Fitting a minibinder to phage tail protein E

The site on phage tail protein E from Desulfovibrio mixes oily side chains, mostly on helices, with loops that expose serines and polar backbone groups. A binder must cover the oily surface without stripping water from polar groups that it cannot pair with. We have no binding measurements: every structure and outcome here comes from a computational model.

The target sequence is: MEPIVIKLTVPLTHGAETITELRITRRPTAGDLRGVKISELTFDDIITVASRLVALPPSVLNTMDLSDFTELSGVIGAFFGSGQPTGMTL

The starting binder, 91 residues long, is: MTFEEARELVKKVDLQNVEKAEELMNNIDSIMDEAIAKDDEKLMKKVLRLAKKLAKLVAEANEGIEVLFFQYKKQGFKLKYMVWKERKANQ

Computed backbone of the complex, before any changes:
Amino acid sequence: MEPIVIKLTVPLTHGAETITELRITRRPTAGDLRGVKISELTFDDIITVASRLVALPPSVLNTMDLSDFTELSGVIGAFFGSGQPTGMTL
Amino acid sequence: MTFEEARELVKKVDLQNVEKAEELMNNIDSIMDEAIAKDDEKLMKKVLRLAKKLAKLVAEANEGIEVLFFQYKKQGFKLKYMVWKERKANQ
């Protein structure tokens, strides 16, 4: 699939790296949902799924600006709808 | 779409037609964005309640992964409201 790119308004730090964007390069699998309560989704569940899709630890994602996390959550949510998410622009 | 139109549609939506329910949830999301742009907290709260109601109705009528879209969108509305509140508190 075409990568979905989320440009961060507040860059993240992972080790020595400064991360200015997140890339989702694959669709979620059943394994990405392991441990997630579908009927009672929590913020921790959203972080868990996001961590698996963008290949960053939860500890890094927990430092995201809430507005960036909101955009990420929406992109992930769209994977579970009838249509597929398309690339997003800022 | 107005909030009143969205509220009436939630009452009538065929909860087994997941595609139509998803379309409605996305329209409700657009209303949330408008409310945020206008700093209309009363409308934000109404929209959040409506999104929670639709997500609940879908979850009661369906099972499996199709419910997840609505759960994610519900959390998205909560995040949007929290972001707005935080920014207002810092003004």
């Amino acid at each position: 699939m075409e990568p979905i790119v989320i440009k961060l308004t507040v860059p993240l730090t992972h080790g020595a790296e400064t991360i200015t964007e997140l890339r989702i390069t694959r669709r979620p699998t059943a394994g990405d949902l392991r441990g997630v309560k579908i009927s009672e989704l929590t913020f921790d569940d959203i972080i868990t799924v996001a961590s698996r899709l963008v290949a960053l630890p939860p500890s890094v994602l927990n430092t995201m600006d809430l507005s960036d996390f909101t955009e990420l959550s929406g992109v992930i949510g769209a994977f579970f709808g009838s249509g597929q998410p398309t690339g997003m622009t800022l | 779409m107005t909030f009143e139109e969205a509220r009436e549609l939630v009452k009538k939506v065929d909860l087994q037609n997941v595609e139509k329910a998803e379309e409605l949830m996305n329209n409700i999301d657009s209303i949330m964005d408008e409310a945020i742009a206008k700093d209309d907290e009363k409308l934000m709260k109404k929209v959040l309640r409506l999104a929670k109601k639709l997500a609940k109705l879908v979850a009661e009528a369906n099972e499996g992964i199709e419910v997840l879209f609505f759960q994610y969108k519900k959390q998205g509305f909560k995040l949007k409201y929290m972001v707005w509140k935080e920014r207002k508190a810092n003004q």

Each step edits the binder and compares the result with the template, the best design so far.

Step 1 is E86R. Binder Glu86, on helix 4, only grazes target Leu66. The E86R form is predicted to grip the target far less tightly. The model cannot place it reliably. Charge reversal may matter, but so faint a contact does not explain the loss.

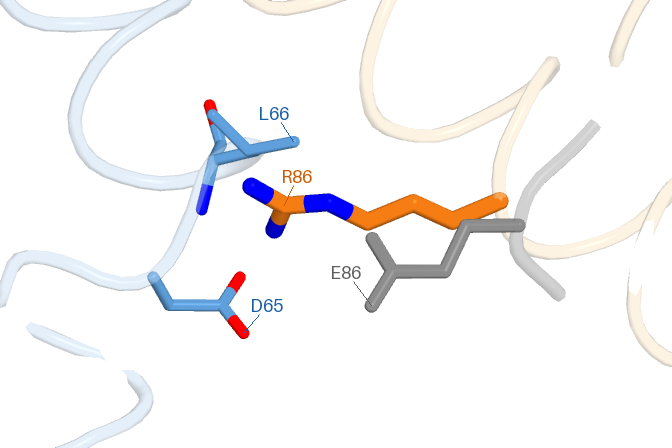
E86R near target Asp65 and Leu66, with the old side chain gray, the new one orange and target residues blue. Each close-up shows one of several predicted models, with close polar atoms joined by dashes; the text counts only contacts that most of the models share.

Step 2 is V18G+E19K+V67I+E86K. Binder Val18 has no lasting target contact, while Glu19, Val67 and Glu86 brush target Ser82, Ile38 and Leu66, respectively. For predicted binding, the combination is very harmful. No dependable complex emerges. Glycine could loosen helix 2, and two charges are reversed, but these effects cannot be separated.

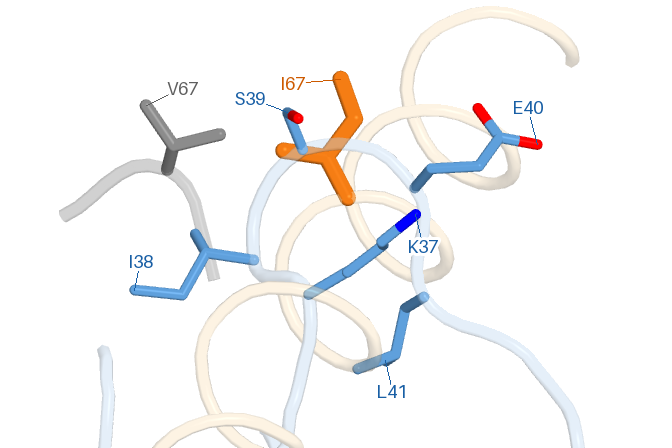
V67I beside target Ile38, Ser39 and Leu41.

Step 3 is N17D+M32L+N62L+F77P. None of these binder residues consistently touches the target: Asn17 and Asn62 lie in loops, Met32 in helix 2 and Phe77 in helix 4. The computed outcome is a greatly destabilized complex. Its arrangement is uncertain. Proline is a plausible suspect, since it interrupts backbone hydrogen bonding and could kink the main binding helix.

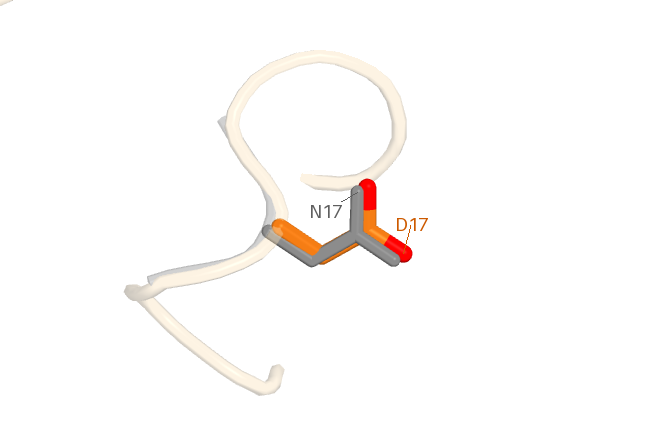
N17D, with no target residue near enough to draw.

Step 4 is E19Y+I65K+V83M+E86K. Besides the marginal Glu19 and Glu86, this replaces binder Ile65, which rests against target Leu33 and Phe80, and Val83, which meets target Leu66 and Ser67. The variant is predicted to bind much less strongly. Its position on the target is unresolved. Lysine at an oily contact could be costly, though it is not tested alone.

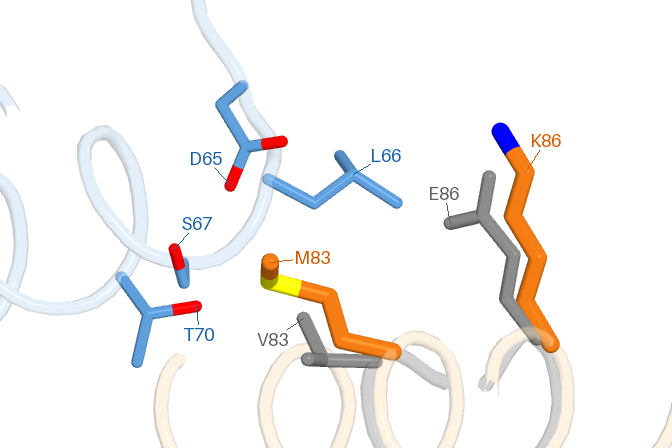
V83M+E86K near target Asp65, Leu66, Ser67 and Thr70.

Step 5 is E19G. Binder Glu19, on helix 2, lightly touches target Ser82. With this edit, the model expects the template to be far outperformed as a binder. Gly19 still only skims Ser82, and the changes appear elsewhere. Binder Ala59 now meets target Ser39, and binder Gln71 hydrogen-bonds to the backbone of target Ser39 and Leu41. Binder Leu68 loses target Leu41, and binder Lys80 loses target Thr70. Removing the long side chain may let the binder settle differently, although the contacts do not show how. E19G becomes the template.

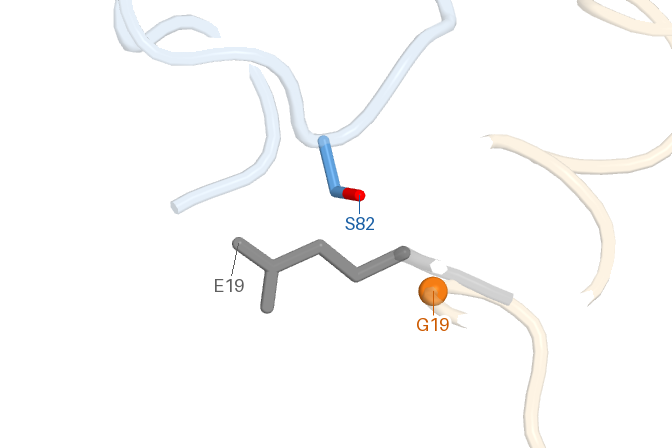
E19G beside target Ser82.

Step 6 is G19E+M32L+M44A+F77P. Binder Gly19 grazes target Ser82, and the other three make no regular target contact. This form is predicted to hold the target far less tightly. It has no trustworthy placement. Restoring glutamate reverses step 5, and proline again threatens helix 4, so there is more than one possible cause.

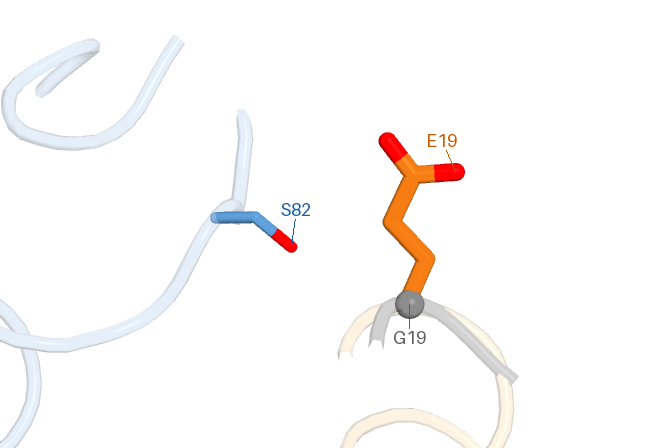
G19E next to target Ser82.

Step 7 is L68F. Binder Leu68, on helix 4, nestles among target Leu33, Ile38 and Phe80. For modelled binding, L68F is severely harmful. The model settles on no reliable complex. Phenylalanine is also hydrophobic, so its larger, rigid ring may simply not fit the space.

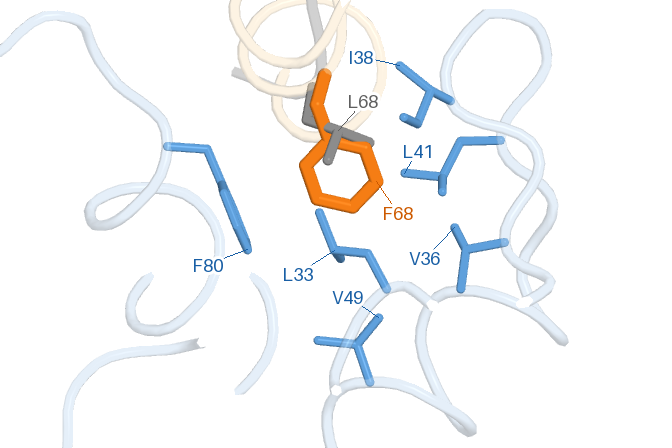
L68F among target Leu33, Ile38, Leu41 and Phe80.

Step 8 is K78E. In the template, binder Lys78 on helix 4 lies against target Phe43. The predicted outcome is a much less stable complex. Glu78's contacts cannot be read with confidence. Lysine offers an aromatic ring both a long hydrocarbon stem and a positive charge, and the shorter, negative glutamate probably substitutes poorly.

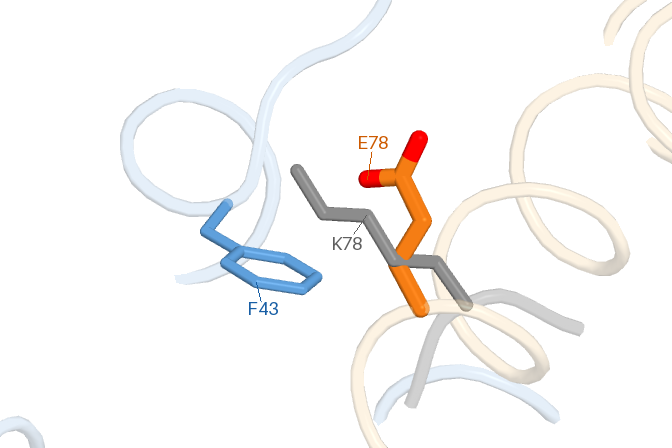
K78E beside target Phe43.

Step 9 is L68K, again replacing the binder leucine that touches target Leu33, Ile38 and Phe80. By the model's estimate, the variant binds far less strongly. No clear binding mode appears. Burying a charge among these nonpolar side chains would sacrifice hydration with little in return.

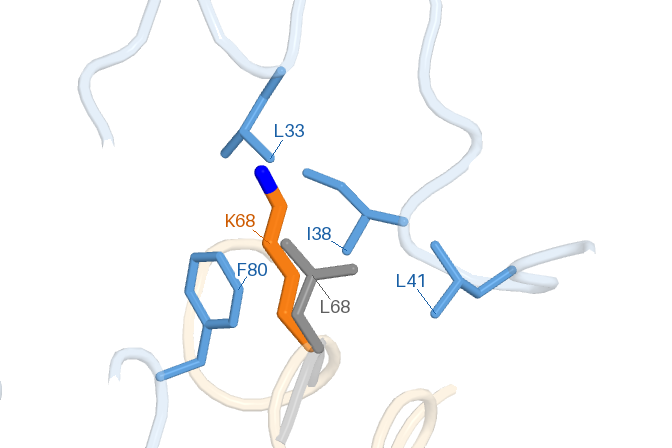
L68K among target Leu33, Ile38, Leu41 and Phe80.

Step 10 is A59N+L68M+Q75N+M82Y. Binder Ala59 touches target Ser39, and Leu68 sits in its oily cluster. Binder Gln75 hydrogen-bonds to the target's Leu41 backbone and contacts Phe43 and Ile46, while binder Met82 spans target Phe43 and Leu66. If these edits go ahead, the template is predicted to remain the better binder. Asn59 adds a hydrogen bond to the target's Ser39 backbone, but binder Gln71 loses its own there. Asn75 preserves the glutamine's contacts, Met68 trades target Leu33 for Leu41, and Tyr82 loses target Leu66. Poorer packing at both ends of the site may contribute, but no edit is isolated.

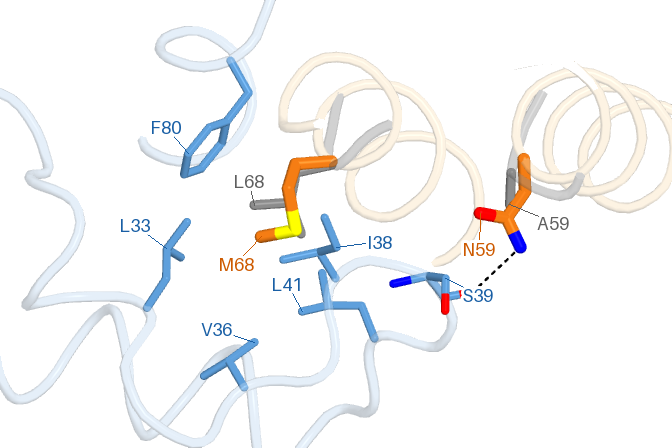
L68M+A59N near target Leu33, Ile38, Ser39, Leu41 and Phe80.

Step 11 is E66Q+L68G+L79Q+V83A. Binder Glu66 skims target Phe80, and Leu68 contacts target Leu33, Ile38 and Phe80. Binder Leu79 covers target Phe43, Leu66, Phe69 and Thr70, with Val83 alongside on target Leu66 and Ser67. This form has a far weaker computed grip. The model cannot dock it convincingly, probably because three hydrophobic contacts shrink or turn polar at once.

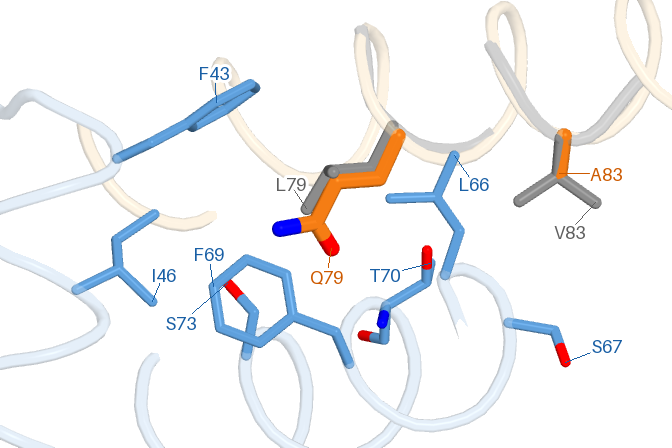
L79Q+V83A facing target Phe43, Leu66, Ser67, Phe69 and Thr70.

Step 12 is E66W. Binder Glu66, on helix 4, makes only glancing contact with target Phe80. For predicted binding, the edit is essentially inconsequential, and the template stays. Trp66 likewise just brushes Phe80. This position seems too peripheral for a large ring to bury useful surface.

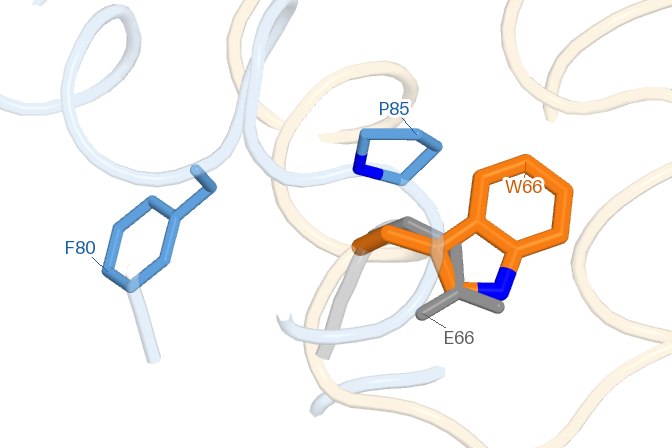
E66W near target Phe80 and Pro85.

Step 13 is L68I, swapping the binder leucine against target Leu33, Ile38 and Phe80 for its isomer. The modelled outcome is a sharply destabilized complex. Its geometry is left in doubt. Isoleucine matches leucine in size and greasiness but branches closer to the backbone, which suggests that shape matters here.

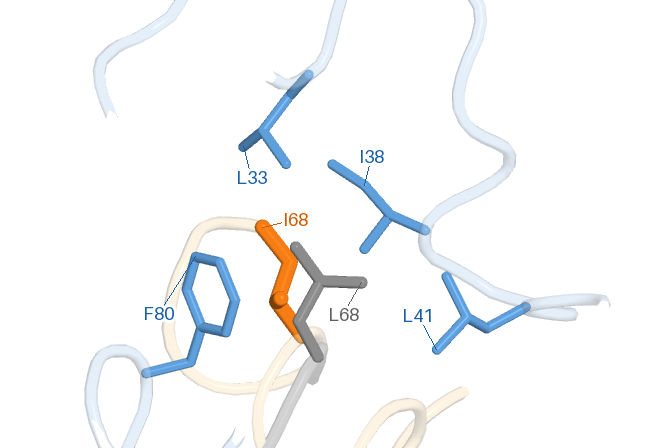
L68I among target Leu33, Ile38, Leu41 and Phe80.

Step 14 is G19N+A59L+L68W+V83L. Binder Gly19 grazes target Ser82, Ala59 meets target Ser39, Leu68 occupies the cluster around target Phe80, and Val83 touches target Leu66 and Ser67. The variant is expected to bind much less strongly. No credible placement results. All four side chains grow, and crowding by tryptophan would fit step 7, though any could contribute.

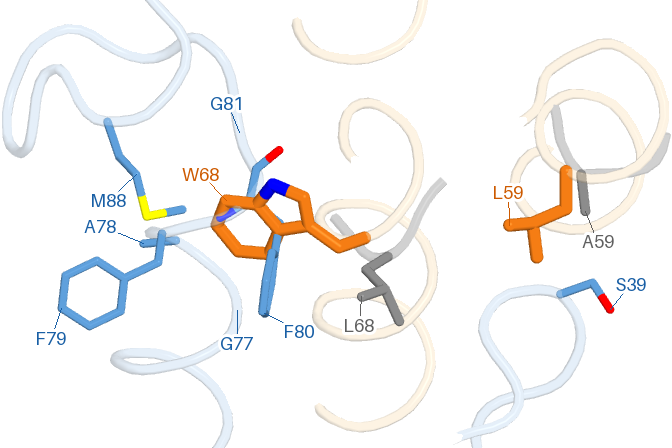
L68W+A59L with target Ser39, Phe79, Phe80 and Gly81.

Step 15 is Q75E. Binder Gln75, on helix 4, hydrogen-bonds to the backbone of target Leu41 and leans on target Phe43 and Ile46. If Q75E goes ahead, the template stays the better predicted binder. Glu75 keeps the packing but loses the hydrogen bond. Binder Gln71 also loses its bond to target Ser39, and binder Lys78 and Met82 lose target Phe43. An amide can donate a hydrogen to a backbone carbonyl, whereas a carboxylate cannot, which may be why Asn75 kept this bond in step 10.

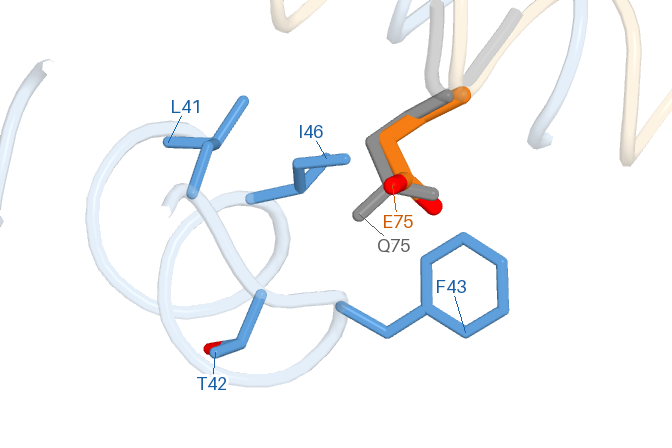
Q75E beside target Leu41, Phe43 and Ile46.

Step 16 is G19D+E22Q+N62H+G76T. Binder Gly19 brushes target Ser82, while binder Glu22 contacts target Gly81 and Ser82 and hydrogen-bonds to the serine's side chain and backbone. Binder Asn62 has no persistent target contact, and Gly76 grazes target Thr70. This form is predicted to grip the target more tightly. Asp19 now hydrogen-bonds to target Ser82, and Thr76 to target Ser73. Gln22 keeps both hydrogen bonds but packs only against Gly81, and His62 makes no steady contact. Short polar side chains pairing with serines plausibly help, though the credit belongs to the group. This design becomes the template.

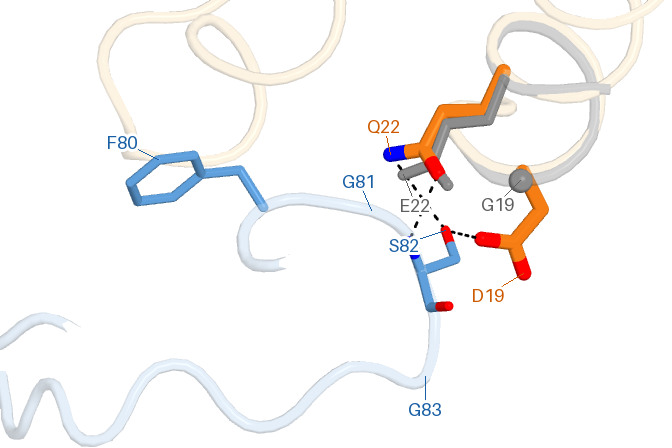
E22Q+G19D beside target Phe80, Gly81 and Ser82.

The step 16 design is the best overall, with a confidently modelled interface and far better predicted binding than the start. Relative to the start, it carries E19D+E22Q+N62H+G76T.

Its sequence is: MTFEEARELVKKVDLQNVDKAQELMNNIDSIMDEAIAKDDEKLMKKVLRLAKKLAKLVAEAHEGIEVLFFQYKKQTFKLKYMVWKERKANQ

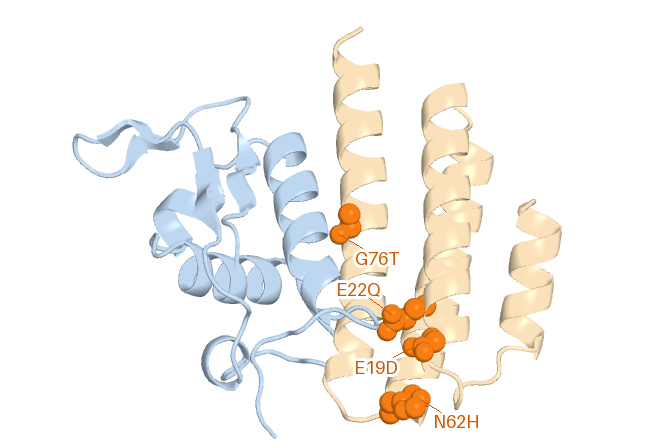
The whole final complex, with the target pale blue, the binder pale orange and side chains that differ from the start as orange spheres.

The predictions favor a binder whose helix 4 covers the target's hydrophobic surface with well-fitted side chains. Binder position 68 wants leucine against target Leu33, Ile38 and Phe80. Binder Phe69 and Tyr72 also cover target Phe80, although neither was varied. Further along, binder Lys78, Leu79 and Met82 gather around target Phe43, and Val83 reaches target Leu66.

Around this core, the predictions favor amides at binder positions 71 and 75 for the target's Ser39 and Leu41 backbone. The best design also pairs binder Asp19 and Gln22 with target Ser82, and Thr76 with target Ser73. They argue against a ring, a charge or early branching at binder position 68, glutamate at 19, 75 or 78, arginine at 86 and, less certainly, proline within helix 4. Extra bulk at position 66 brings no predicted gain.